User: The target is PBS lyase from Bacillus.

Target sequence: MEEYIDDLLRRMDDEEAGIRQCAYEEARELNDLSLFSCFQEKVTEARKVYIKTSLYFLITQLAINTREMYIADYLINRLESEESRVVLDSMLIDLSKLSEASNAHKIIPYIYHKNSGVRYSAVIALKLCKSLEAEDALLKLLTVEENRDDIVNICATLHEIGTKRSILSLTKLLHSDSAYIRSAAIETLAEIGRTDLQIVYIDALSDRSVMVKYEAIRAIYAYGDEMAIKPICERVTKVVSRRRKNQVESIDESEILIALRFLHKFANHEEVLKTFDKVYKKRGNLFVSERKWLRDNITYFQEKERM

Starting binder sequence: MSYRRIRELEGLVKEISFFPGHYGSSKEEVKEVLEGILKILEEADNFWLKTDINKAKEKVREAIEKLN

Co-folded model of the target and the binder:
């Protein structure tokens, strides 16, 4: 058992990439709970950052595969015994991949750590801590945070653990000069507010950034109702009214396709049918891939002789 | 390769996938940018983040394939 763990640790650091890959795949499948006590002993004996990081990684795989909460709780308790920013960062990323723990509130102090990398990873790890205390800590941090990527990171965690208590703070982010921040705020507000905030998503269709417009349309598709029909019809009409100057079509589903999927849910409404007719009449302004998708997926366009 | 860097590259791929014309005037130019990102991810050597790196690589490969 101890010899097995020592050999696995060696293979994880082997000079040959093929050996490291096999060790990685084996580590991902660990589910033998009898290894846990040996892991714990080796953690207390380890001195090198690489060995500690590797042991915590192996214990994390065991926690994922067995779903045993006491293993997750052990990992969280070990945070206070580690001083290396490299070890802490790795542990916090590992913790972010777990589903539950009984002591996840112990992660909260690390969002105030002196090292910015540790703070960033701790914010991610708070996805594990679904509590009002964790949410309040993130909202407080948001009031003083100025870095774009750190703000977006907080929004991403609030997307997972936030409640309606986050709405005011997230709404303030809609006034940011950064399209990345405004877009993250819309995405997070949509998850928390769902249909109740569709006026916010509708208003975001007028944002100066196509990135924010795209997130708004995604939010409306997910949570919009009849209130959003007219705003989406207006956006579709505007987009289809001229040839797009970009010679390379969107690689992902374009905004007009998402918008038309939304309107298709309401295909019995007169305004929707009129909008579909406008799109058909101006189909020459669509990319070939967009016309094909519409023929394959929307009844109105399937019935047209030429699309 | 850090977890933060992986997230940055994934965000860039998403932006390129929605707004390819910001990154090139032809499919070939956009493919070159995506292939550059793929190369960065392929050269990444981080044992603990192999799954995260592989997921990012797959997103890049899917974007390249859709341009064909």

All structures and binding outcomes here come from computational prediction, not from measurement.

The first design makes two binder mutations, E15->R in helix 1 and L67->S in helix 3. E15 hydrogen-bonds to target Y180, and L67 rests against target I251. What happens?

Model: It ranks far worse, so the starting design remains the parent. The binder sits differently, with R15 against target I93 and S67 making no lasting contact. Either the charge reversal or the lost hydrophobic contact could be responsible.

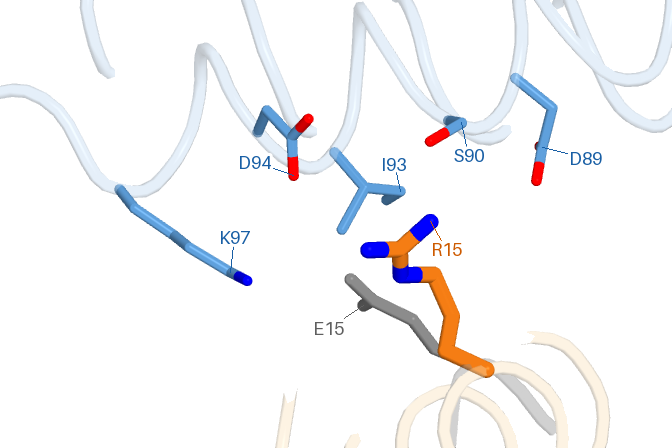
E15->R near target S90, I93 and D94, with the old binder overlaid on the new pose, the old side chain gray, the new one orange and target residues blue. Only one of the repeated predictions is pictured each time, with dashes for its possible hydrogen bonds; the text counts only contacts that most of the models share.

User: What about P20->N? This proline, in the loop after helix 1, lies against target V248 and S250.

Model: The design is expected to be a much weaker binder, and no reliable pose emerges. Proline probably holds the loop in shape while offering a compact nonpolar surface, and flexible, polar asparagine does neither.

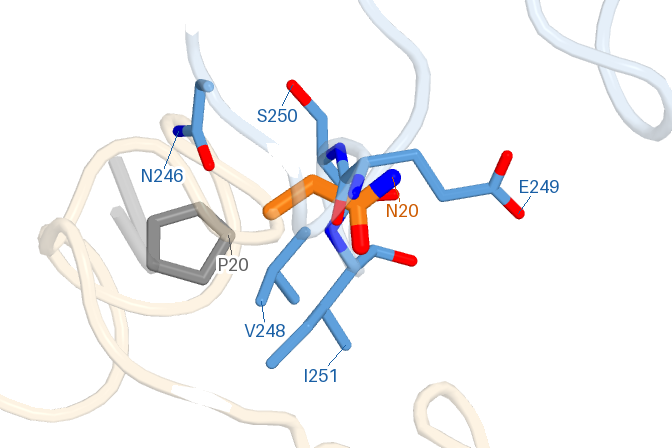
P20->N overlaid on the parent's pose, near target V248, E249 and S250.

User: Next come W48->K and T51->V, where a loop enters helix 3. W48 touches target Y50, T53 and F57, and T51 hydrogen-bonds to target Y24.

Model: This design ranks better and becomes the parent. K48 lies along target Y24 and F57, forms a salt bridge with D94, and hydrogen-bonds to S90 and, through its backbone, to R28. V51 only grazes target R28. Binder F47 leaves target M12 and F57 and gains contacts with A17, Q21 and R28. A slimmer residue at 48 may let the loop settle better, though the two mutations share the credit.

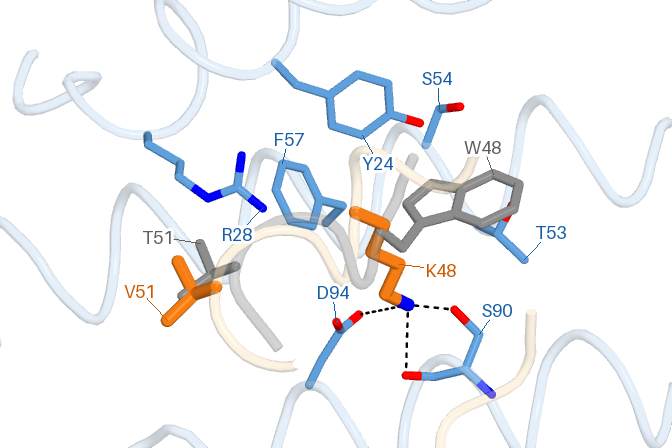
W48->K and T51->V among target Y24, R28, F57, S90 and D94.

User: And K48->L, replacing the lysine that now reaches target Y24, R28, F57, S90 and D94?

Model: It comes out behind the parent in the prediction. Leucine still meets target Y24 and F57, but the polar contacts disappear, including the backbone bond to R28, and binder F47 loses target A17. The branched side chain may unseat the loop.

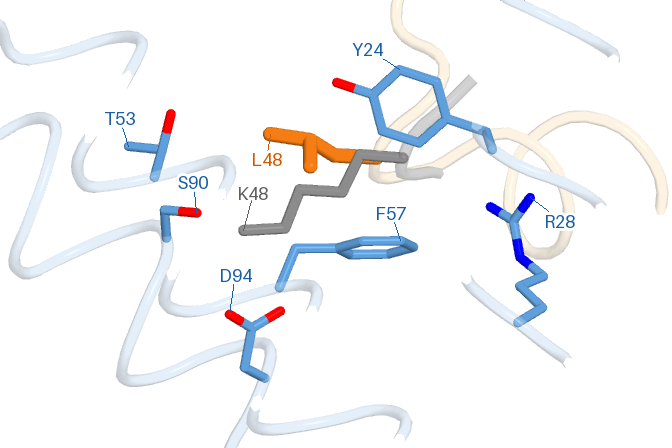
K48->L near target Y24, R28, F57 and D94.

User: What does E15->Y do? In the parent, this glutamate touches and hydrogen-bonds to target Y180.

Model: The ranking is about the same, and the parent stays. Y15 rests on target M211 instead, while binder S17 and A63 gain contact with target I251. The bond to Y180 appears dispensable, or the new packing offsets its loss.

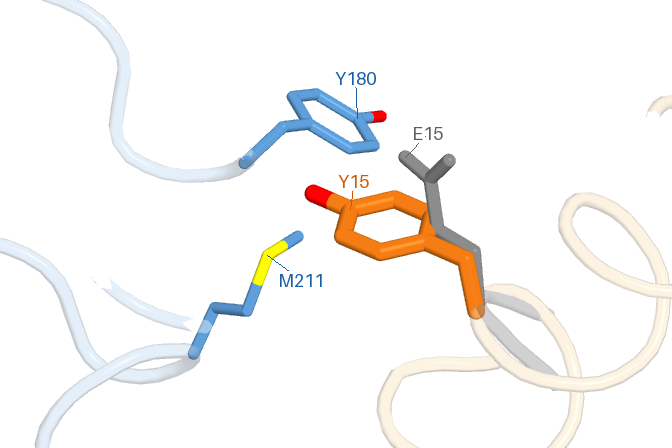
E15->Y near target Y180 and M211, with the old binder overlaid on the new pose.

User: How about S17->Y in helix 1 with K66->E in helix 3? Both old residues brush target E249, and K66 also brushes S250.

Model: The pair is predicted to bind far more weakly and yields no dependable pose. Glutamate may be repelled by this acidic target loop, or tyrosine may crowd it; the effects cannot be separated.

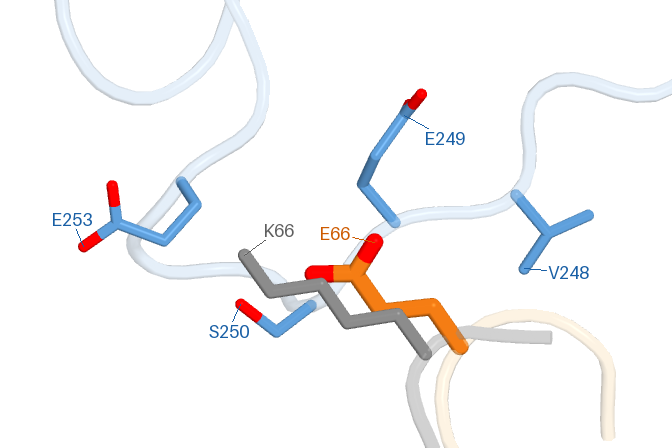
K66->E overlaid on the parent's pose, near target E249, S250 and E253.

User: What about K48->A, removing the side chain that lies on target Y24 and F57 and bonds to S90 and D94?

Model: It ranks level with the parent, which is kept. Alanine still touches target Y24 and F57 and retains the backbone bond to R28. The salt bridge is therefore not essential in the prediction. Since leucine loses that backbone bond and fares worse, how the loop sits probably matters more than charge.

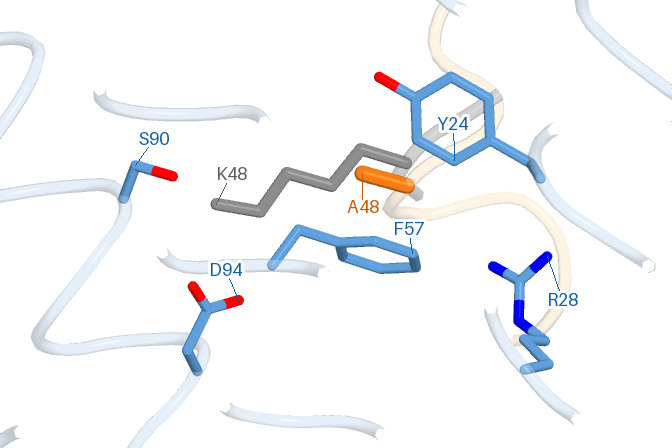
K48->A near target Y24, R28, F57 and D94.

User: And L49->A? This loop leucine makes only glancing contact with target R28 and I93.

Model: The design ranks far lower. A49 still grazes target R28, and so small a change in contacts does not explain the drop. Leucine may support the binder's own loop structure.

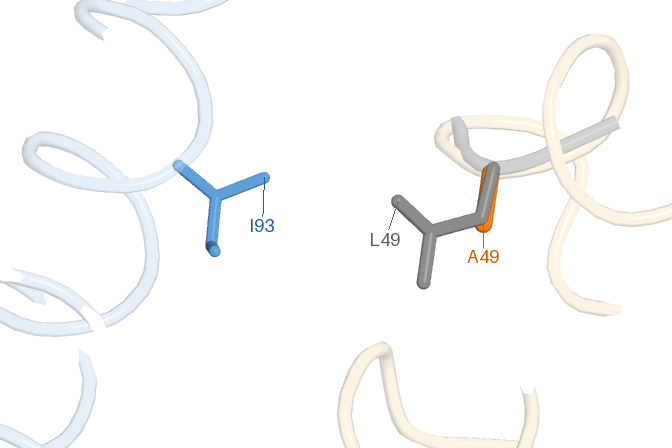
L49->A beside target I93.

User: Next is R4->K with K48->Y. R4, in helix 1, rests on target Y120 and pairs with D150, while K48 spans target Y24, F57, S90 and D94.

Model: This is expected to be a weaker binder than the parent. K4 keeps both of arginine's contacts. Y48 keeps the packing and the backbone bond to target R28, but trades the D94 salt bridge for a hydrogen bond. The contacts give no clear explanation; the ring may be too bulky, or lysine may substitute imperfectly at 4.

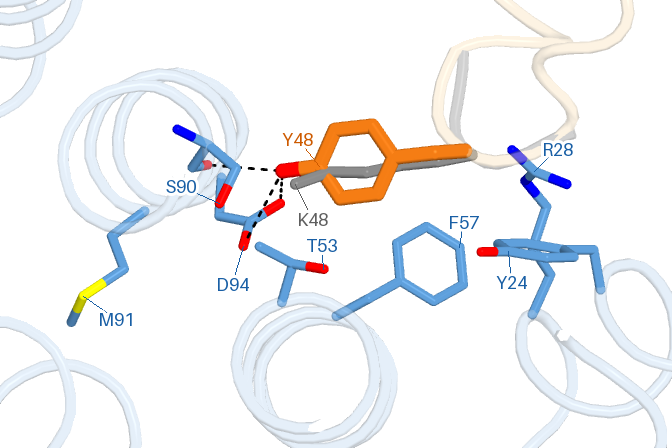
K48->Y near target Y24, F57, S90 and D94.

User: What about K48->W with V51->W? K48 has those same target partners, and V51 just reaches target R28.

Model: It falls far behind in the prediction. W48 touches target T53 and S90, away from Y24 and F57, and W51 makes a backbone hydrogen bond to Y24. Binder F47 loses target A17, R20 and Q21 and returns to M12. The two large rings seem to undo the loop's newer placement.

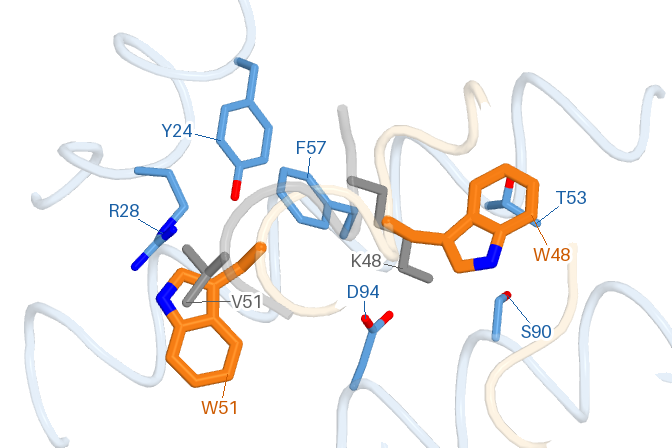
K48->W and V51->W among target Y24, R28, T53, F57 and S90.

User: How does S17->D fare? The serine has only a faint contact with target E249.

Model: Its rank is essentially unchanged, so the parent stands. D17 has no persistent target contact, while binder K14 gains target Y180 and M211. The position apparently tolerates a small acidic side chain.

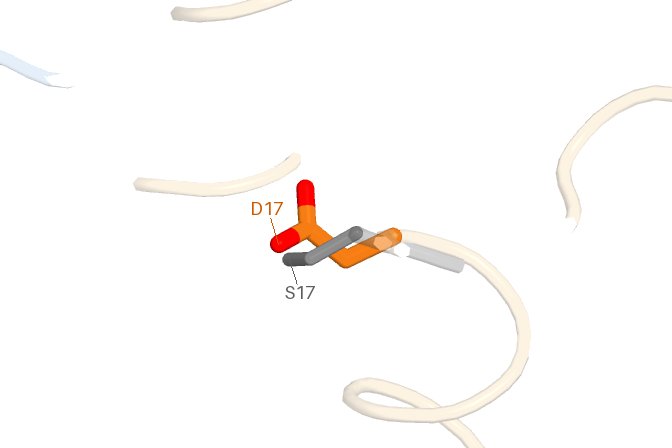
S17->D, with no target residue close enough to be drawn.

User: And F18->R, at the end of helix 1? The phenylalanine sits against target M211 and Y214.

Model: The design is predicted to bind more tightly and takes over as the parent. R18 still lies on target Y214, and adds a salt bridge to E215 and a backbone hydrogen bond to S250. Binder S17 gains target I251, and binder F19 gains Y214. Arginine's long chain likely preserves the packing while its charged tip reaches E215, outweighing repulsion from nearby target R218.

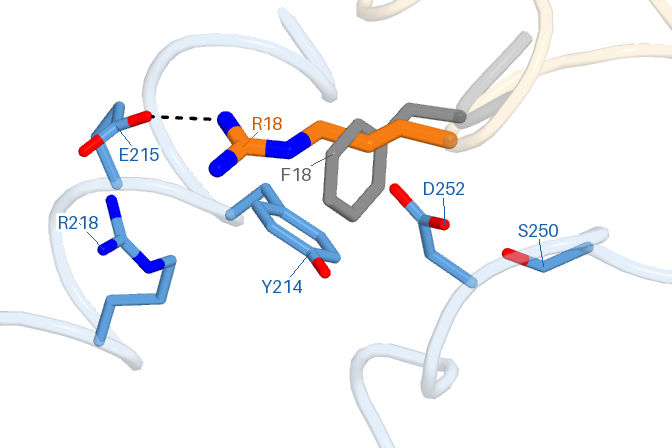
F18->R near target Y214, E215, R218 and S250, with the old binder overlaid on the new pose.

User: What about E15->Y with F19->P? E15 now only skims target Y180 and M211, while F19, in the loop, covers target V210, M211 and Y214.

Model: It ranks much worse, with no trustworthy pose. E15->Y alone is neutral on the previous parent, so suspicion falls on the proline, which removes an aromatic ring from a hydrophobic patch and constrains the backbone.

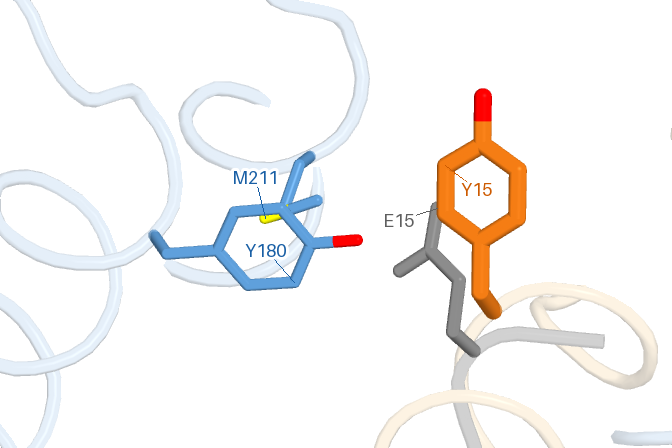
E15->Y overlaid on the parent's pose, near target Y180 and M211.

User: And P20->Y? The proline currently nestles against target V248, E249 and S250.

Model: This is expected to be a far weaker binder, and its placement is uncertain. Neither a small polar residue nor a large aromatic one replaces P20, which suggests that proline's shape and rigidity are what count.

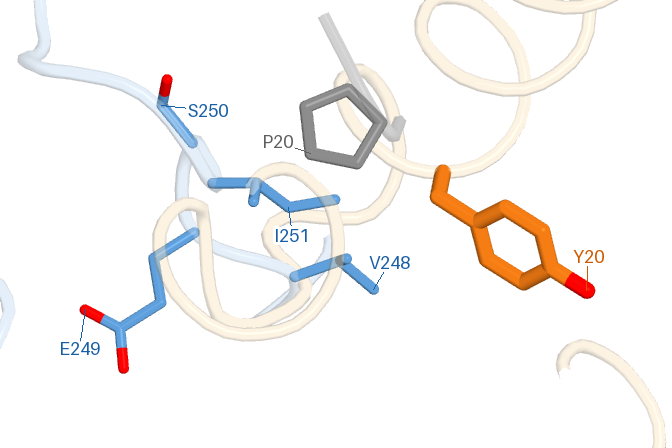
P20->Y overlaid on the parent's pose, near target V248, E249 and S250.

User: How about K27->M in helix 2 with K66->L? K27 grazes target V248, and K66 leans on target I251.

Model: The design comes out far behind in the prediction. The pose shifts, and neither new residue keeps a regular target contact. Losing two positive charges near an acidic loop may be the cause, though neither mutation is tested alone.

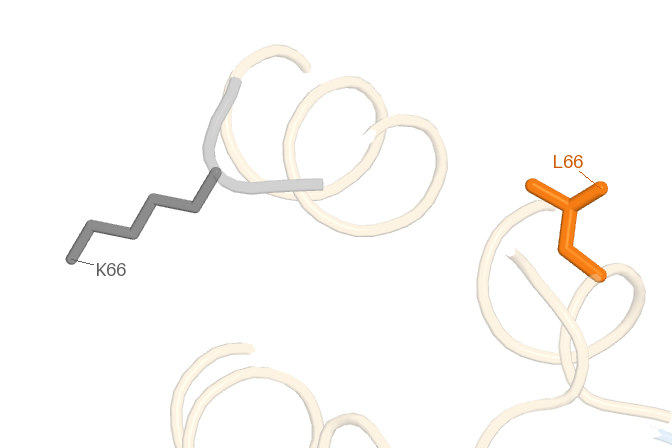
K66->L, with the old binder overlaid on the new pose and no target residue close enough to be drawn.

User: Which design is best overall, and what does this target want?

Model: The best carries F18->R, W48->K and T51->V. It ranks far higher than the start, and its interface is predicted with confidence.

Final sequence: MSYRRIRELEGLVKEISRFPGHYGSSKEEVKEVLEGILKILEEADNFKLKVDINKAKEKVREAIEKLN

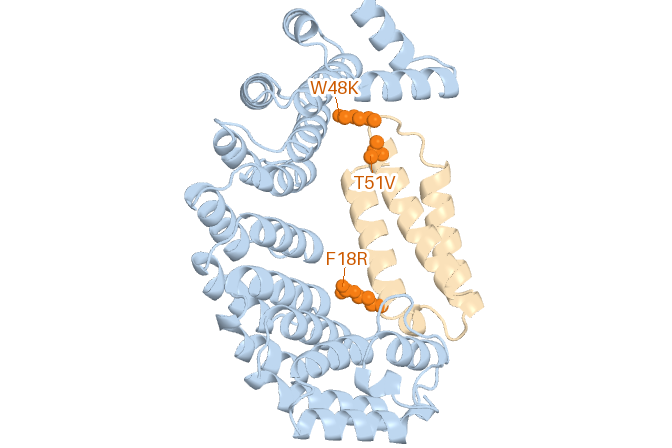
The final complex, with the target pale blue, the binder pale orange and the side chains that differ from the start as orange spheres.

The predictions favor three neighboring binder residues: arginine at 18 to reach target Y214 and E215, phenylalanine at 19 over V210 and M211, and proline at 20 against V248 to S250. At the other loop, they favor lysine or alanine at 48, near target Y24 and F57, and leucine at 49, with F47 alongside target A17 to Y24. Positions 15 and 17 allow some variation.

Binder Y3, R4, R7, D45 and D52 also contact the target, as do K66 and L67 at target I251, but none is tested alone. The predictions argue against replacing P20, shortening L49 or putting leucine at 48. Paired mutations also suggest avoiding large rings at 48 and 51, proline at 19 and loss of the lysine at 66.